Substitutions in a nanobody against a DUF2969 domain-containing protein

The starting design is a nanobody modelled with its CDR2 and adjoining framework lying along a strand of the target, a DUF2969 domain-containing protein. All structures and binding effects here are computed, not measured.

Target: MSKKLENIDIEVNELKGKNLPTWEVIIPNKKSIGLIEKVEGRYRATTSKTSNVLFANSLESSINDLLSYFTLHEK

Starting design: QVQLVESGGGLVQAGGSLRLSCAASGFTTRSHYMAWFRRAPGKEREFVAAISATGRIKYYTDSVKGRFTISRDHAKNTVSLQMNSLRPEDTAVYYCAREKKGLNVFEEEDYGYWGQGTRVTVSA

This is the structural model for those sequences.
């Protein structure tokens, strides 16, 4: 299946007041699919539904990991 | 020669709206992240919003989410910031910027080209 993740509108909101730099990833209908934290130069994504942890080397890769996880596990 | 030019700033009452525009000339922006930063009186320049090259990923700082919308028009080589429900703390000079390397969209060090800025004043 072609991964057209760039065709999904994505909002990434910086969350202030956290111990680590933290972002929330939102897709249409204000649906949060996960949080991303910057941990020692890497990006740790936590999925909203199942709290699975995914690591990536860039913020954009981390966003794509969340989208891929969401697409695979939502039927 | 390469230039980013902001426009649309002005004086507005709290609760009002403004639309900022940034026009690029002398270079393309279509394959680059574009961003808005702002500097309030007596403060450091801070990130406001950014938009990916395709326009499908939009980033916002916490204080503007739900009120500001970043957009881009590749045909006009422009990026815009729609600012709604303005508050006095939004008073600042707003700067448009183009990434030089898209490693971290929130840091001004990742942006290599900057406009001169447009002033926004929000009165109580």
């Amino acid at each position: 299946m072609s991964k057209k993740l760039e065709n999904i509108d994505i909002e990434v909101n910086e969350l202030k007041g956290k111990n680590l730099p933290t972002w929330e990833v939102i897709i249409p209908n204000k649906k949060s699919i996960g949080l991303i934290e910057k941990v020692e130069g890497r990006y740790r994504a936590t999925t909203s539904k199942t709290s699975n942890v995914l690591f990536a080397n860039s913020l954009e890769s981390s966003i794509n990991d969340l989208l891929s996880y969401f697409t695979l596990h939502e039927k | 020669q390469v230039q980013l030019v902001e426009s649309g700033g002005g004086l507005v009452q709290a609760g009002g709206s403004l639309r900022l525009s940034c026009a690029a000339s002398g270079f393309t922006t279509r394959s680059h992240y574009m961003a808005w930063f702002r500097r309030a009186p007596g403060k450091e320049r801070e990130f406001v919003a950014a938009i990916s090259a395709t326009g499908r990923i939009k980033y916002y700082t916490d204080s503007v989410k739900g009120r500001f919308t970043i957009s881009r028009d590749h045909a006009k080589n422009t990026v815009s910031l729609q600012m709604n429900s303005l508050r006095p703390e939004d008073t600042a000079v707003y700067y448009c910027a183009r990434e030089k390397k898209g490693l971290n969209v929130f840091e001004e060090e990742d942006y290599g080209y900057w406009g001169q800025g447009t002033r926004v004043t929000v009165s109580a």

Numbering is sequential along each chain, not by an antibody scheme, and residues are the binder's unless marked as the target's. Arg56, Lys58, Tyr60 and Asp62 form backbone-to-backbone hydrogen bonds along target Ile10, Val12 and Glu14. Ile57 rests against target Ile10, Tyr59 against target Val12, Leu59 and Ile63, and Phe106 of CDR3 against target Trp23 and Leu59. Tyr33 of CDR1 hydrogen-bonds to target Glu60. Each candidate is made from, and compared with, the best so far, called the working design.

1. Does p.Ile57Asp with p.Phe106Ile compromise binding? Prediction: Yes, severely. The candidate has no reliable placement on the target. Ile57 covers target Ile10, where a carboxylate is probably unwelcome, but the loss of the Phe106 ring from target Trp23 and Leu59 may also contribute.

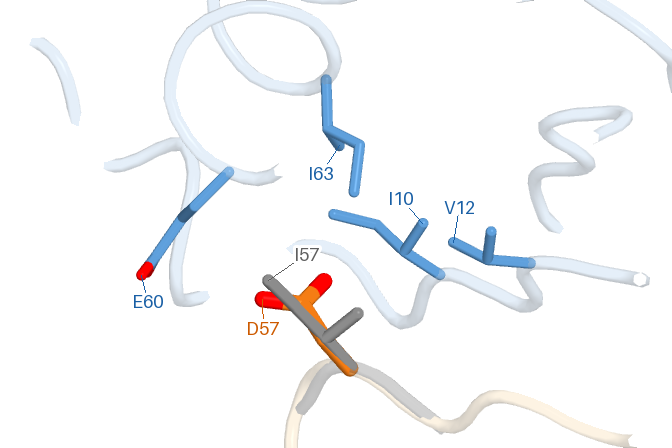
p.Ile57Asp on the earlier pose near target Ile10, Val12, Glu60 and Ile63, with the old side chain gray, the new orange and target residues blue. Here and below, any dashes link polar atoms that lie close in one sampled model; some don't hold up in repeat predictions, and the text doesn't count them.

2. What happens to affinity when p.Tyr33Phe and p.Ile57Glu are introduced? Prediction: It falls sharply. No convincing complex emerges. Phenylalanine lacks the hydroxyl for bonding to target Glu60, and glutamate brings charge to a hydrophobic contact with target Ile10. Either could be responsible.

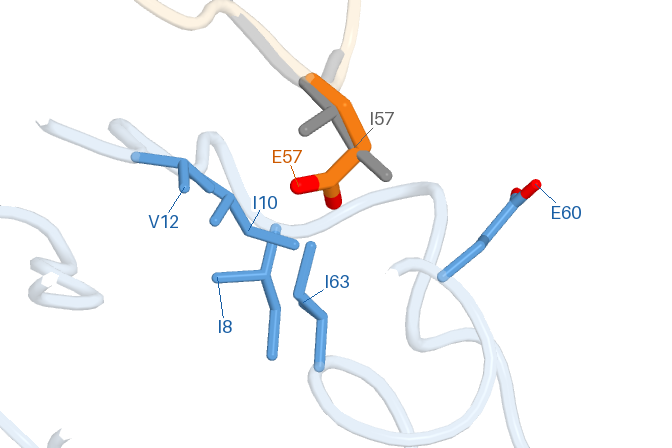
p.Ile57Glu on the earlier pose, near target Ile10, Val12 and Glu60.

3. Is binding worse or better with p.Ala53Arg? Prediction: Better. Neither residue at this CDR2 position touches the target consistently. Asp62 gains packing against target Leu15, but the contacts offer no direct explanation. Arg53 enters the working design.

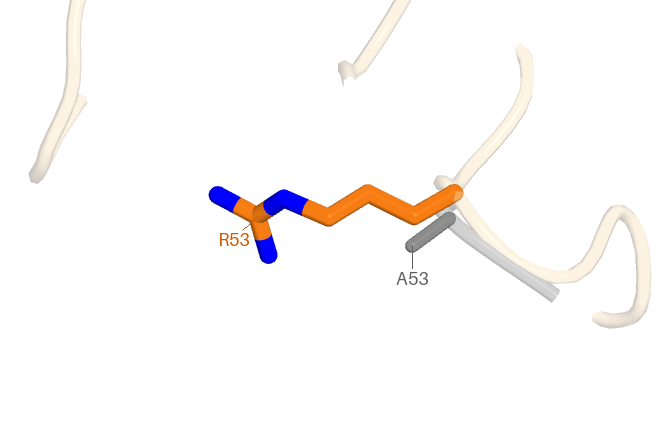
p.Ala53Arg, with no target residue near enough to draw.

4. How would p.Lys58Ile with p.Tyr59Trp change engagement with the target? Prediction: It weakens greatly. The binding position becomes uncertain. Lys58 pairs with target Ile10 and Val12 through its backbone, which isoleucine could in principle also do. Tryptophan may be too bulky where Tyr59 meets target Val12 and Ile63, though neither substitution is tested alone.

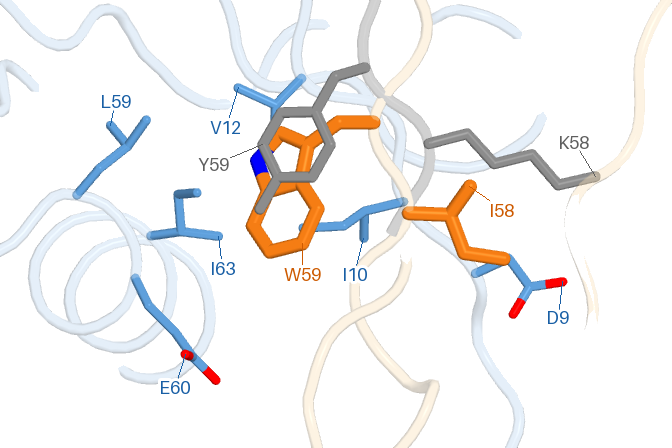
p.Lys58Ile and p.Tyr59Trp near target Ile10, Val12, Leu59 and Ile63.

5. Does p.Arg56Lys leave the target bound more firmly than the working design does? Prediction: No, about as firmly. Lysine gives up arginine's contacts with target Glu6 and Asn7 but keeps the backbone bond to target Ile10, suggesting that those loop contacts add little. Arg56 stays.

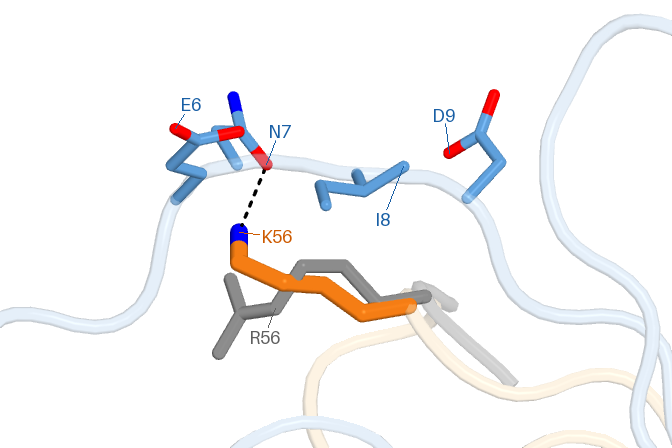
p.Arg56Lys beside target Glu6, Asn7, Ile8 and Asp9.

6. What affinity change is expected for p.Asn104His with p.Phe106Thr? Prediction: An increase. In CDR3, Asn104 only grazes target Lys38 and Tyr43, whereas histidine packs against that tyrosine and hydrogen-bonds to it. The smaller Thr106 keeps contact with target Trp23 but not target Glu14 or Leu59. Elsewhere, target Glu60 gains a salt bridge from Arg53 and packing from Tyr33, and Tyr59 meets target Leu59. The pair may let the binder seat better, and both are carried forward.

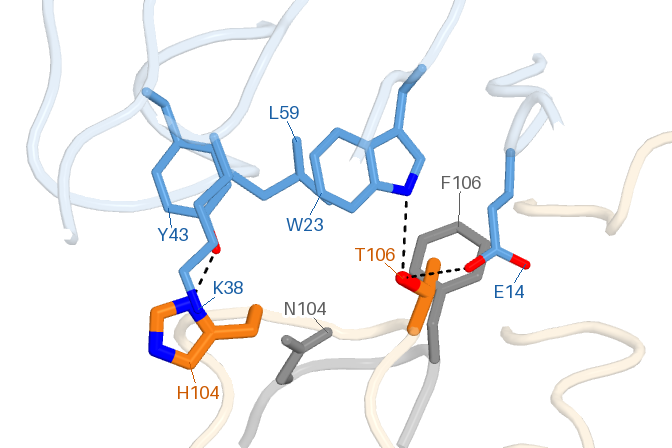
p.Asn104His and p.Phe106Thr among target Glu14, Trp23, Lys38, Tyr43 and Leu59.

7. Does p.Arg53Thr with p.His104Thr compromise binding? Prediction: No, it is essentially intact. The salt bridge to target Glu60 disappears, while Thr104 keeps a hydrogen bond to target Tyr43 and touches target Trp23. Either the bridge matters little or the changes offset each other. Neither is retained.

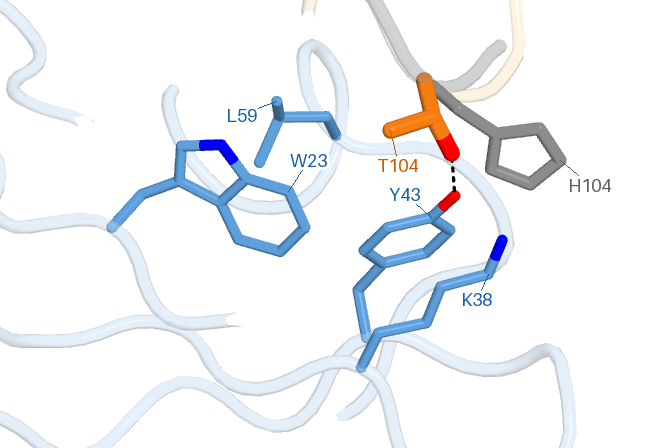
p.His104Thr near target Trp23, Lys38, Tyr43 and Leu59.

8. What happens to affinity when p.Arg56Leu and p.Leu103Ser are introduced? Prediction: It falls. Leu56 keeps the backbone bond to target Ile10 and leans on target Asn7. In CDR3, Ser103 loses leucine's packing against target Ser58 and its backbone bond to target Leu59. That lost anchor is a plausible cause, although position 56 may share responsibility.

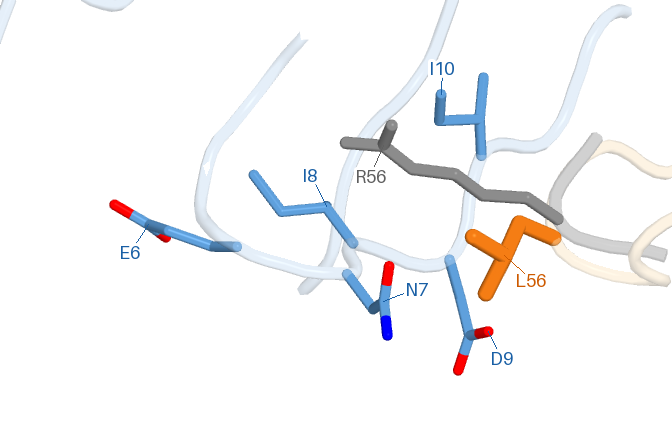
p.Arg56Leu beside target Glu6 through Ile10.

9. Is binding worse or better with p.His104Trp? Prediction: Far worse. Tryptophan lies against target Lys38 and Tyr43 without histidine's hydrogen bond. Its bulk seems to displace CDR3: Leu103 loses its backbone bond to target Leu59, and Glu107 trades a salt bridge with target Lys38 for a place near the like-charged target Glu14. Tyr33 also stops packing against target Glu60.

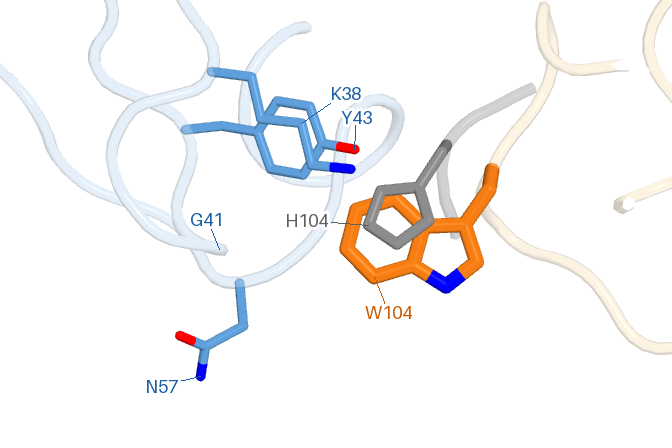
p.His104Trp near target Lys38, Gly41, Tyr43 and Asn57.

10. How would p.Tyr33Phe with p.Arg56Tyr change engagement? Prediction: It weakens greatly. No dependable arrangement is found. The hydroxyl that bonds to target Glu60 is again removed, and a rigid ring may fit poorly where flexible Arg56 meets target Ile10. The effects cannot be separated.

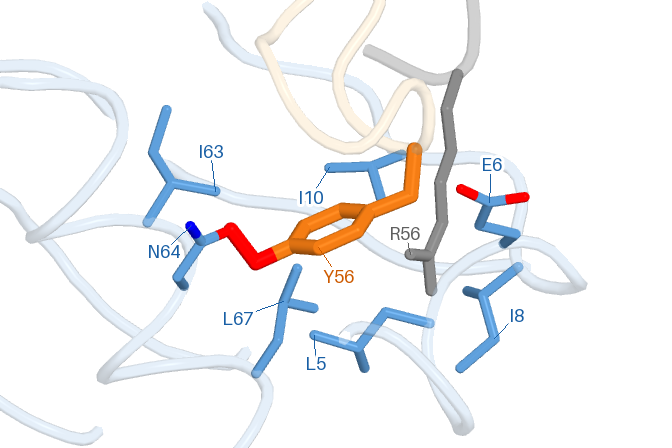
p.Arg56Tyr near target Glu6, Ile8, Ile10 and Ile63.

11. Does p.Leu103Thr with p.His104Met leave the target bound more firmly? Prediction: No, less firmly. Thr103 lets go of target Ser58 and Leu59. Met104 lies against target Leu59 and Glu60 instead of bonding to target Tyr43, and Glu107 again leaves target Lys38 for the vicinity of target Glu14. The new packing apparently fails to repay these losses.

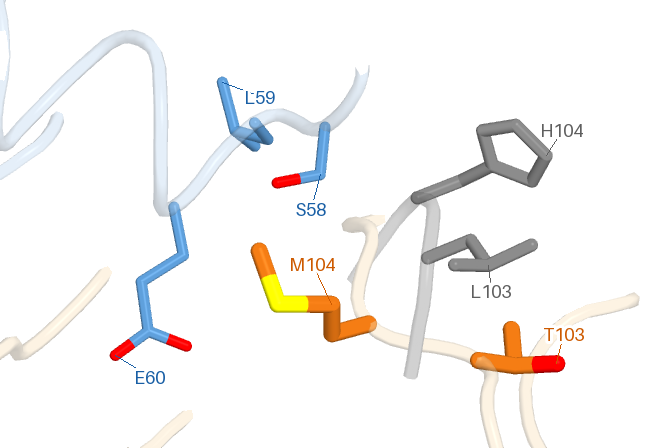
p.Leu103Thr and p.His104Met near target Ser58, Leu59 and Glu60, with the old binder laid onto the new pose.

12. What affinity change is expected for p.Leu103Gln? Prediction: None to speak of. Glutamine preserves the packing against target Ser58 and the backbone bond to target Leu59, adding a hydrogen bond to the backbone of target Asn57. Holding the main chain in place seems to matter more here than hydrophobicity. Leu103 stays.

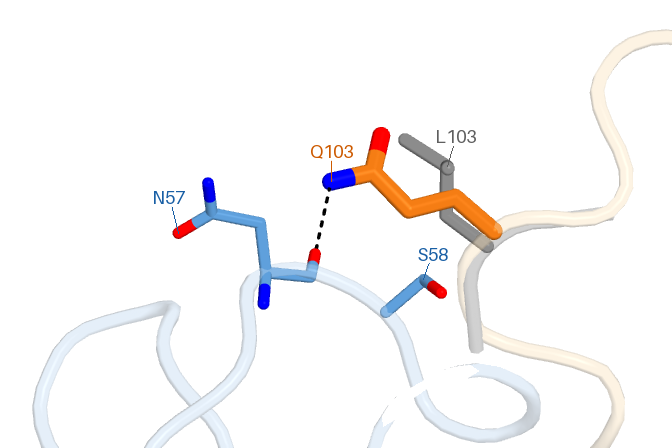
p.Leu103Gln beside target Asn57 and Ser58.

13. Does p.Tyr33Asn with p.His104Asn compromise binding? Prediction: No, it strengthens it. Asn33 keeps the hydrogen bond to target Glu60, though tyrosine's packing and the Arg53 salt bridge go. Asn104 bonds to target Tyr43 and nestles among target Trp23, Tyr43 and Leu59. Asparagine here hardly reaches the target in the earlier design with Phe106, so Thr106 may make room for it. Neither substitution can be credited alone, and both join the working design.

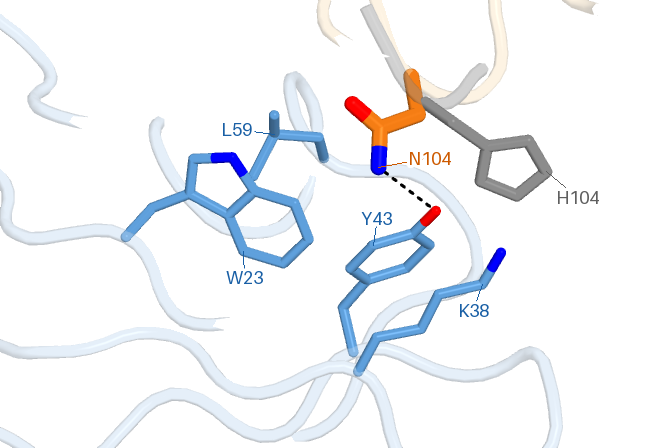
p.His104Asn among target Trp23, Lys38, Tyr43 and Leu59.

14. What happens to affinity when p.Asn104Val is introduced? Prediction: It drops steeply. The binder cannot be placed with confidence. Valine's side chain cannot hydrogen-bond to target Tyr43. Since similarly shaped threonine is tolerated in candidate 7, lost polarity is a likelier cause than branching.

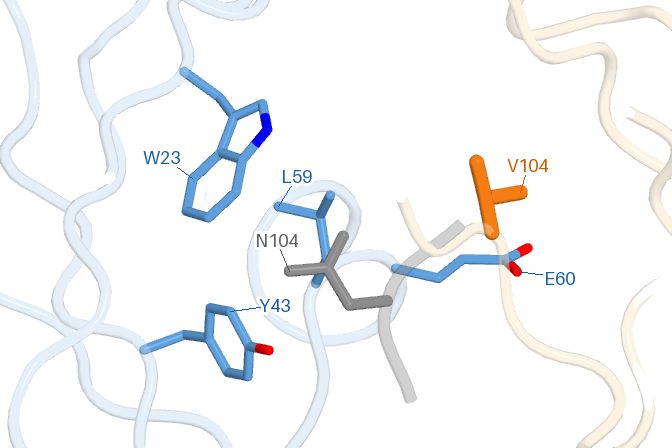
p.Asn104Val on the earlier pose, near target Trp23, Tyr43 and Leu59.

15. Is binding worse or better with p.Tyr59Pro and p.Asn104Tyr? Prediction: Much worse. The complex is poorly defined. Proline removes the ring covering target Val12, Leu59 and Ile63 and may distort the paired strand, while tyrosine may overfill the space by target Trp23 and Tyr43. Either might suffice.

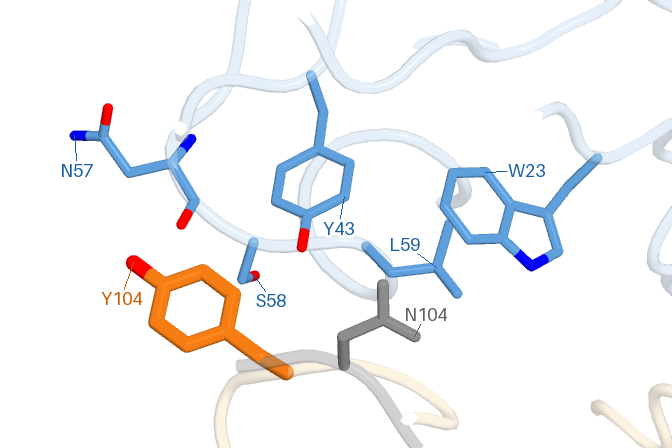
p.Asn104Tyr on the earlier pose, near target Trp23, Tyr43 and Leu59.

16. How would p.Arg56Gly with p.Leu103Tyr change engagement? Prediction: It weakens greatly. No trustworthy binding mode appears. Glycine may loosen the segment bonded to target Ile8 and Ile10, and tyrosine may disturb the backbone bond to target Leu59. Their separate shares are unknown.

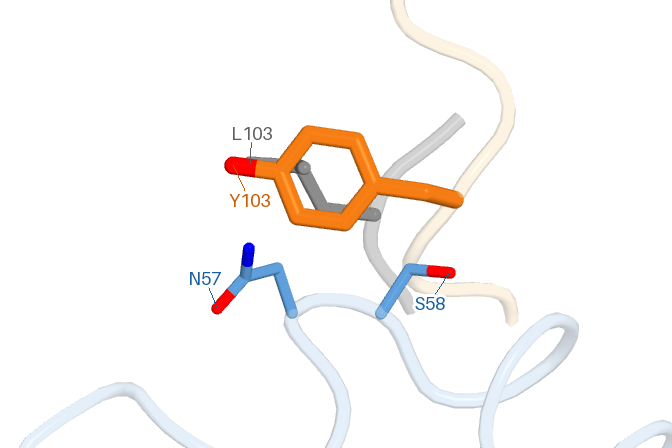
p.Leu103Tyr on the earlier pose, beside target Asn57 and Ser58.

Candidate 13 ranks best overall and is predicted to bind far better than the start. It carries p.Tyr33Asn, p.Ala53Arg and p.Phe106Thr, with position 104 back at asparagine, and its interface is modelled with confidence.

Final design: QVQLVESGGGLVQAGGSLRLSCAASGFTTRSHNMAWFRRAPGKEREFVAAISRTGRIKYYTDSVKGRFTISRDHAKNTVSLQMNSLRPEDTAVYYCAREKKGLNVTEEEDYGYWGQGTRVTVSA

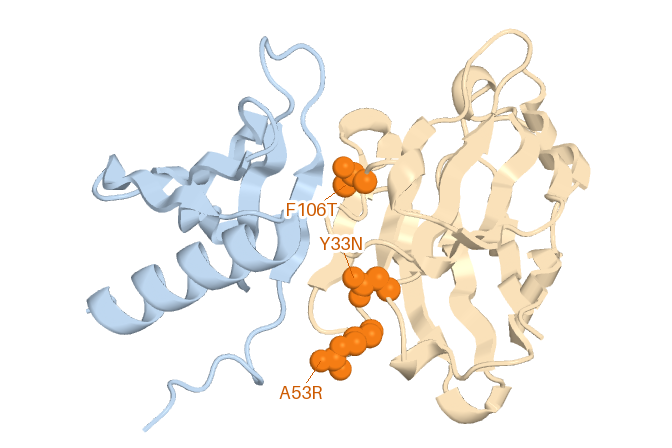
The final complex, target pale blue and binder pale orange, with side chains that differ from the start as orange spheres.

The predictions favor a binder that pairs its backbone, through positions 56, 58, 60 and 62, with target Ile10, Val12 and Glu14, while Ile57 and Tyr59 cover the neighboring hydrophobic surface. Arginine or lysine suits position 56, and position 33 favors a hydrogen-bond donor for target Glu60. Arginine is preferred to alanine at 53, though its salt bridge appears dispensable.

In CDR3, they favor leucine or glutamine at 103, preserving the backbone bond to target Leu59, and a compact polar residue at 104 that bonds to target Tyr43. Thr106 against target Trp23 and Glu107 paired with target Lys38 complete this patch. The clearest things to avoid are nonpolar or very bulky residues at 104. Acids at 57, phenylalanine at 33, proline or tryptophan at 59, and serine, threonine or tyrosine at 103 also look unfavorable, as do glycine, leucine or tyrosine at 56, but that evidence comes only from paired substitutions.